# Minibinder variants against acylphosphatase

The target was acylphosphatase from Spiralia.

Target sequence: MATSSDITGSKETSGSFISCDFEIFGTVQGVFFRKYTQKQATKLNLVGWVKNTSRGTVQGHIEGRKDDINTMKNWLRTTGSPKSKITKADFSNEKTIAQLNGKSFNVNK

Starting binder sequence: SYLQRMLLRQAQKLKQQAQQVRGRYGSTLKLEQIIQLASFAIEDLREPGISEKEIRANEAAIEDLEQDLAEEDMRLFMNQ

Folding the sequences together gives this model.
């Protein structure tokens, strides 16, 4: 959960969350990749979204605690859905953020 | 569409069959995977706006899972 800035008289550590974009290549459409991504991200308390692209890839955005983001990145590189075959995972726009920009992880159409 | 409705019933039957195999032999990683993937296929095929591309993807996935279930059922039978 994000640290509240409402606490009077204390300094909050800013940037306790990581924001990152991803794009996953391979046999990743038609194999329930997005639904497994949502399941994994929800388990890791991440927020964000995932969608299929017209290029045949899966693209999305994740935000959460650093350790959970790192776990998710490894899962996106190596595991994915049971029937997927991942050939490349690109991560970009990684940055530290002060608060999460959403409440859940969604599959976008 | 007629295909979408047929595949929905097929995915529901597949899930039921996988659950029956699980009841007979107990849970395995493969059976839980089949059940989960069949459940996702059911979710997709219930969407009234599902595209033809997604319908065909689910058709292929169901056929693959039917083969997976037959193979796992045989493996479990042979190992009892």

No experiment stands behind these structures or binding outcomes; all are computed predictions.

## 1. L37→F, D44→G, D68→G

In the starting binder, L37 lay against target F32 and Y36, while D44 and D68 formed salt bridges with target K35 and K83, respectively. The variant was predicted to bind far worse. It could not be placed reliably on the target. The glycines removed complementary charges and may have loosened helices 2 and 3, but their effect could not be separated from the phenylalanine's.

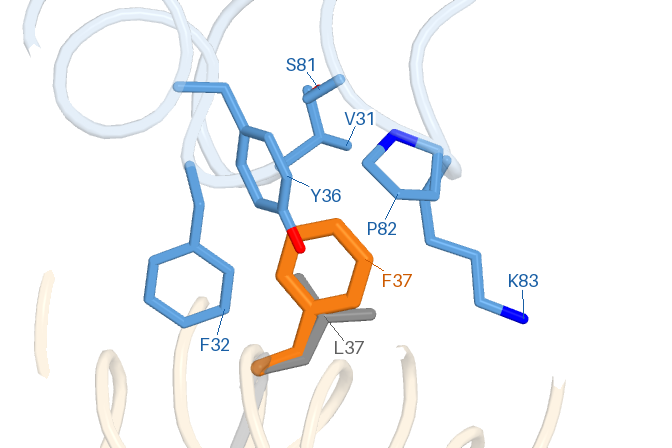
L37→F overlaid on the earlier pose, with the old side chain gray, the new one orange and target residues, including F32 and Y36, blue. The close-ups each come from a single predicted structure, whose polar contacts are dashed; the text counts only contacts that most of the models share.

## 2. F40→Q

Binder F40, on helix 2, rested against target F32, K35 and Y36. With glutamine there, predicted binding fell sharply. No dependable pose emerged. A polar amide was probably a poor substitute for a ring among aromatic side chains and a lysine's hydrocarbon stem.

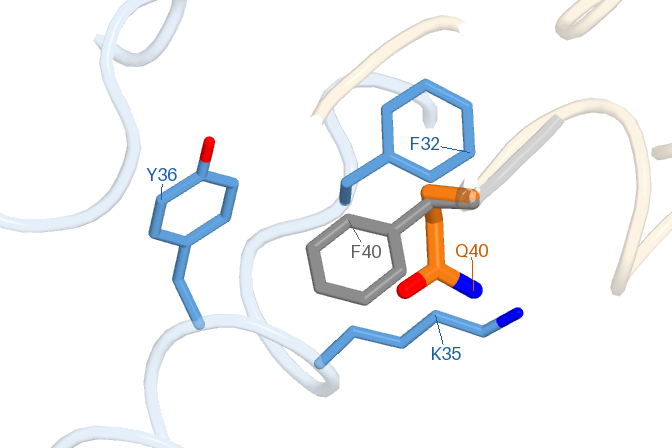
F40→Q overlaid on the earlier pose, beside target F32, K35 and Y36.

## 3. L37→Y, K53→D, A61→R

Binder L37 contacted target F32 and Y36; on helix 3, K53 grazed target Q29 and A61 met target F32. The expected effect on affinity was strongly detrimental. The binder's placement was uncertain. Tyrosine and arginine may have crowded target F32, though no mutation was tested alone.

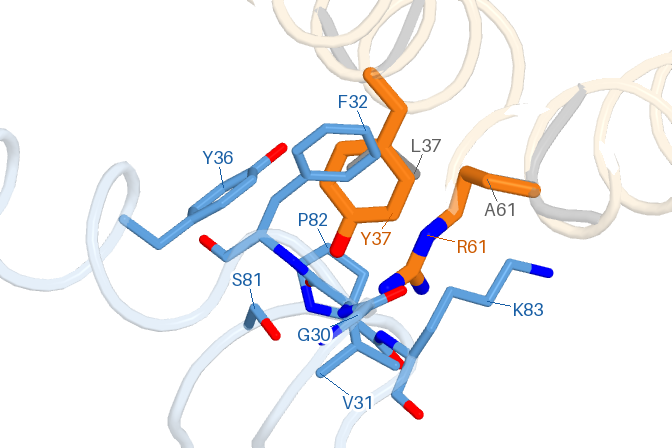
L37→Y and A61→R overlaid on the earlier pose, near target F32, Y36 and K83.

## 4. K53→Y, A57→G, N58→V

These helix 3 residues had only brushed target Q29, G30 and F32, respectively. The candidate was predicted to bind far worse. Binder Y53 lay against target G56, and G57 and V58 grazed target G30. The binder gained contacts with target F32, R34 and N52, but Q33 left target P82 and D64 lost its salt bridge to target K83. Such scattered changes suggested that the binder had shifted.

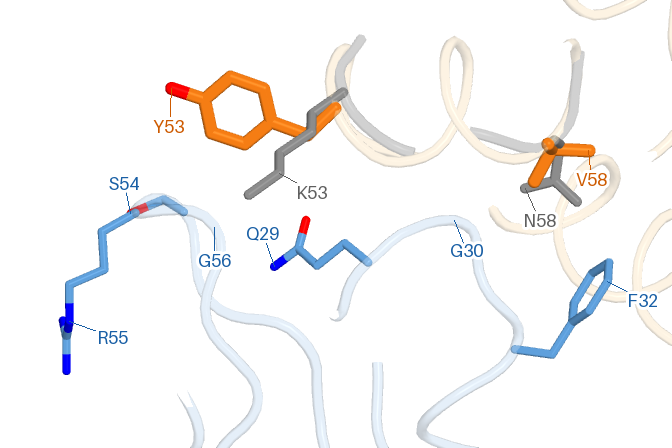
K53→Y and N58→V near target Q29, G30 and G56, with the old binder overlaid on the new pose.

## 5. A57→D

Binder A57 made only glancing contact with target G30, a loop residue. With aspartate there, predicted binding rose sharply. D57 settled against target G30, and binder N58 against target F32. The longer side chain probably fitted the space beside the glycine; it formed no salt bridge. This became the best design so far.

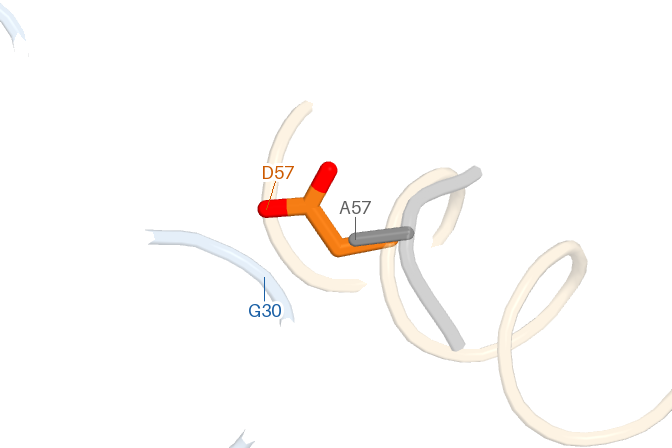
A57→D beside target G30.

## 6. Q33→F

Binder Q33, on helix 2, leaned on target P82. The expected effect on affinity was strongly detrimental relative to the A57→D design. F33 still met target P82, but binder L37 lost contact with target K83. The rigid ring may have disturbed nearby packing enough to outweigh any relief from binder K30 no longer lying near that like-charged lysine.

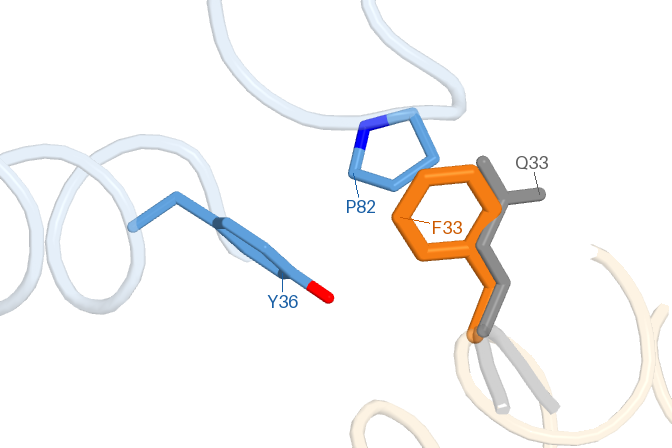
Q33→F near target Y36 and P82.

## 7. L37→I, E47→D, E71→R

Binder L37 touched target F32, Y36 and K83, while E47 in the loop and E71 on helix 3 had no steady partner. The variant was predicted to bind better. Binder I37 kept the aromatic contacts, D47 formed a salt bridge with target K109, Q36 lay against target Y36, and R71 stayed unengaged. The new charge pair was a plausible contributor, though not isolated. All three mutations were carried forward.

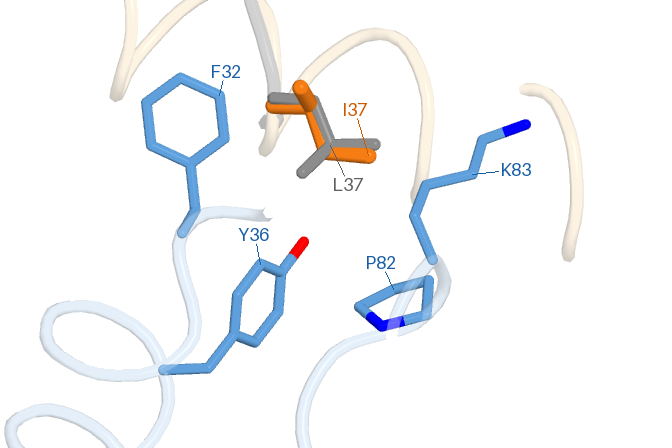
L37→I among target F32, Y36, P82 and K83.

## 8. F40→L

Binder F40 still lay across target F32, K35 and Y36. With leucine there, predicted binding went down. L40 kept those partners and binder Q36 gained a hydrogen bond to target Y36, but binder D44 and A61 lost their contacts with target K35 and F32, respectively. Hydrophobicity alone seemed insufficient without the flat phenyl ring.

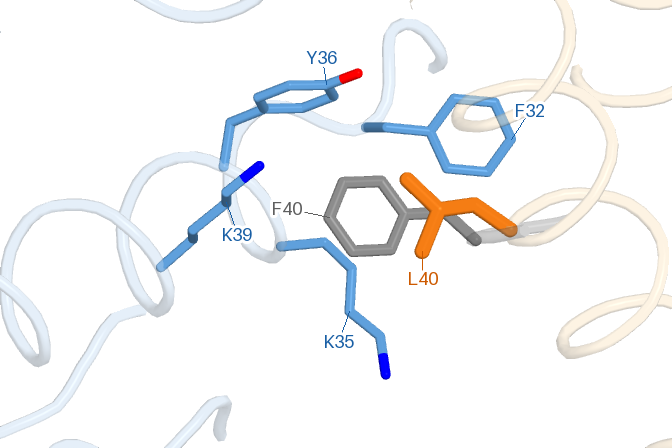
F40→L beside target F32, K35 and Y36.

## 9. Q33→W, K53→L, D68→W

Binder Q33 touched target P82, K53 skimmed target Q29, and D68 paired with target K83. The expected effect on affinity was strongly detrimental. No reliable complex was obtained. An aromatic residue at position 33 may again have fitted poorly, and removing the acid at 68 could have added to the cost.

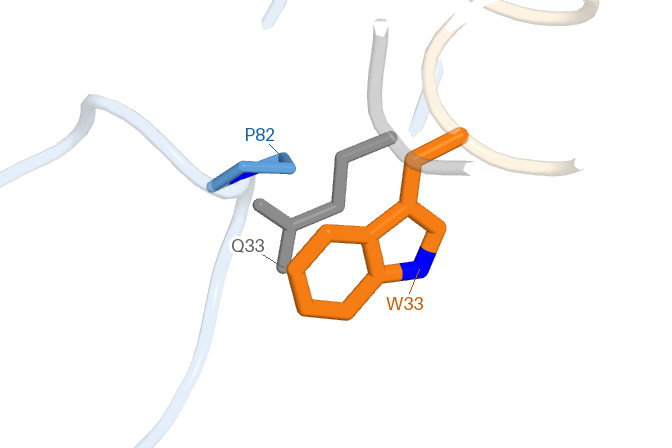
Q33→W beside target P82.

## 10. Q33→M, Q36→Y, D44→Q

Along binder helix 2, Q33 met target P82, Q36 met target Y36 and K39, and D44 paired with target K35. The candidate was predicted to bind far worse. Its pose was unresolved, so contacts could not explain the loss.

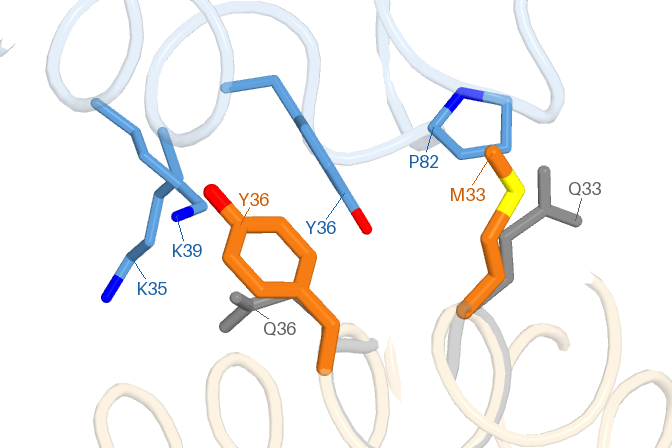
Q36→Y and Q33→M overlaid on the earlier pose, near target Y36, K39 and P82.

## 11. I37→M, D44→N, D64→S

Binder I37 contacted target F32 and Y36, while D44 and D64 formed salt bridges with target K35 and K83, respectively. With these mutations, predicted binding went up. Binder M37 spanned target F32, Y36, P82 and K83; N44 only brushed target F32 and K35; and S64 hydrogen-bonded to target K83. Binder A41 now met target F32, K53 hydrogen-bonded to target Q29, and K30 no longer lay near target K83.

Methionine's flexible reach may have helped offset the lost salt bridges, especially as binder E43 and D68 still paired with the same lysines. All three mutations entered the best design so far.

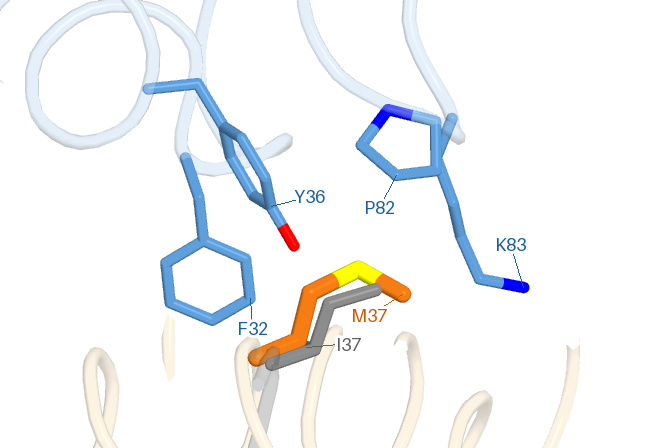
I37→M among target F32, Y36, P82 and K83.

## 12. F40→W, E43→Q, S64→Q

Binder F40 covered target F32, K35 and Y36, E43 paired with target K35, and S64 hydrogen-bonded to target K83. The expected effect on affinity was strongly detrimental. W40 kept the same partners, Q43 made a hydrogen bond in place of the salt bridge, and Q64 scarcely reached target K83. Binder Q36 and M37 lost packing, and R71 approached the like-charged target K83. The larger ring may have displaced its neighbours while the polar contacts weakened.

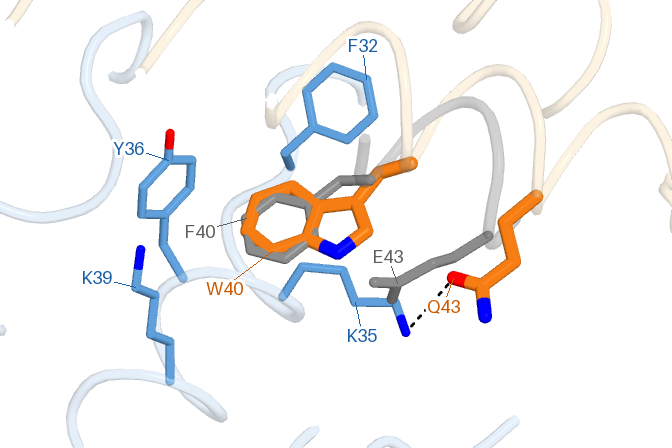
F40→W and E43→Q near target F32, K35, Y36 and K39.

## 13. A41→L, G49→W, S64→Q

Binder A41 sat against target F32, loop residue G49 grazed target K109, and S64 hydrogen-bonded to target K83. The variant was predicted to bind far worse. It had no trustworthy placement. Every mutation enlarged a small residue, so crowding was a possible cause.

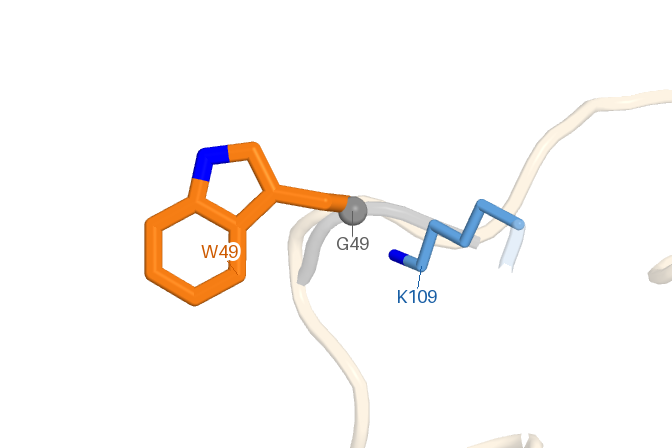
G49→W overlaid on the earlier pose, near target K109.

## 14. E43→D

Binder E43, on helix 2, formed a salt bridge with target K35. With aspartate there, predicted binding stayed about the same. The shorter acid hardly reached the lysine, suggesting that this bridge contributed little. The best design so far kept E43.

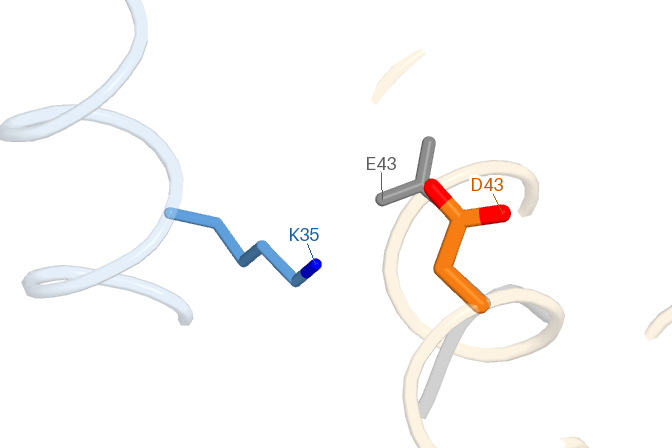
E43→D beside target K35.

## 15. D57→Q, A61→M, S64→M

On binder helix 3, D57 rested on target G30, A61 met target F32, and S64 hydrogen-bonded to target K83. The expected effect on affinity was strongly detrimental. The complex could not be modelled with confidence. Losing the previously favorable aspartate may have mattered, as may the added bulk along this helix face.

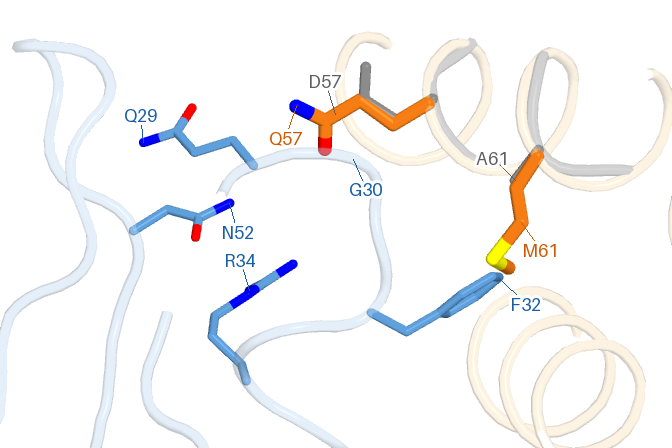
A61→M and D57→Q overlaid on the earlier pose, near target G30, F32 and R34.

## 16. F40→M, I50→V, A61→M

Binder F40 touched target F32, K35 and Y36, A61 also met target F32, and loop residue I50 had no steady partner. The candidate was predicted to bind far worse. Binder M40 retained the ring's partners, V50 stayed unengaged, and M61 reached target V31, F32 and K83. Binder Q36 and N58 gained contacts, but M37, A41 and K53 lost theirs with target K83, F32 and Q29, respectively. The methionines probably rearranged a close fit around target F32.

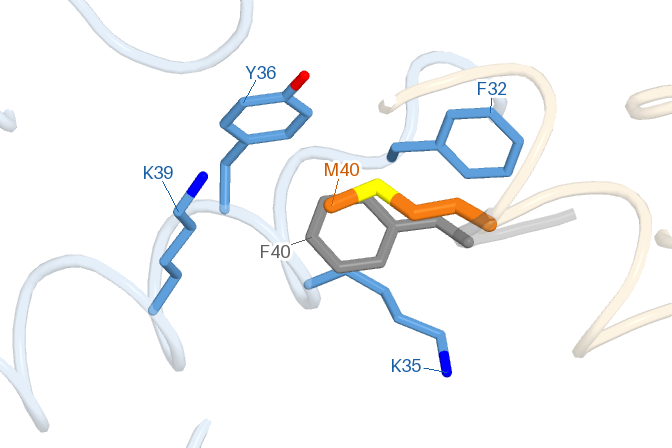
F40→M beside target F32, K35 and Y36.

## 17. G49→Q

Binder G49, in the loop, lightly touched target K109. The variant was predicted to bind about equally well. Q49 made no lasting target contact and probably faced solvent. The mutation was not kept.

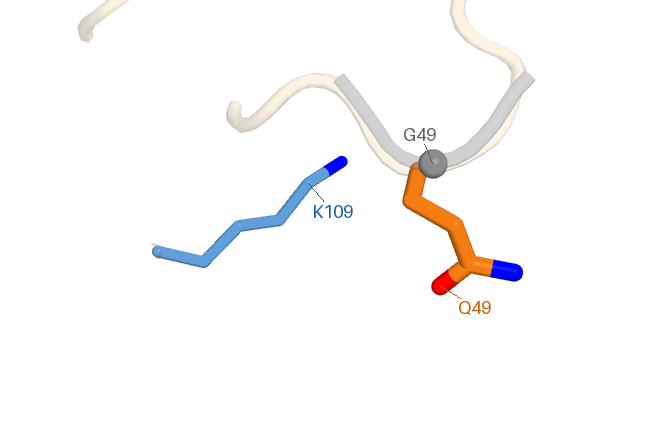
G49→Q near target K109.

## The best design and what the predictions favor

Candidate 11 was best overall, with a confidently modelled interface and far better predicted binding than the start. It carried L37→M, D44→N, E47→D, A57→D, D64→S and E71→R.

Final binder sequence: SYLQRMLLRQAQKLKQQAQQVRGRYGSTLKLEQIIQMASFAIENLRDPGISEKEIRDNEAAIESLEQDLAREDMRLFMNQ

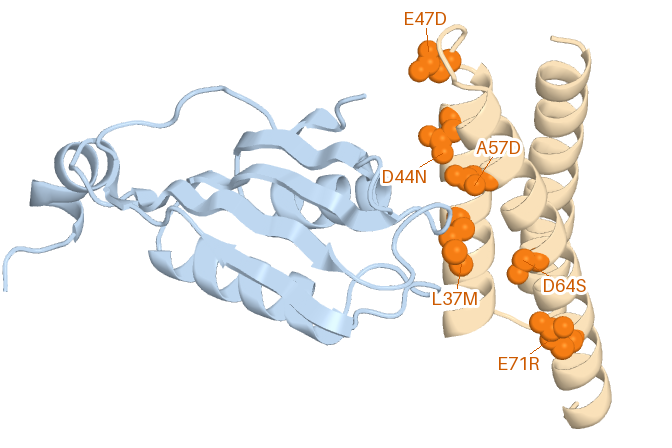
The final complex, with the target pale blue, the binder pale orange and side chains that differ from the start as orange spheres.

The predictions favor close hydrophobic packing around target F32 and Y36. On the binder, that means phenylalanine at 40, which outperformed leucine and glutamine, and small alanines at 41 and 61. Methionine at 37 extends the patch to target P82 and K83, although positions 37, 41 and 61 were varied only alongside others. Aspartate at binder position 57, against target G30, gave the only gain traceable to a single mutation.

Around this core, the favored design pairs binder acids E43, D47, E54 and D68 with target K35, K109, R34 and K83, respectively. Not every salt bridge appears necessary: a shorter acid was tolerated at 43, as were small neutral polar residues at 44 and 64. The predictions argue against replacing binder F40 or exchanging Q33 for an aromatic residue and, less certainly, against adding bulk at 41, 61 or 64.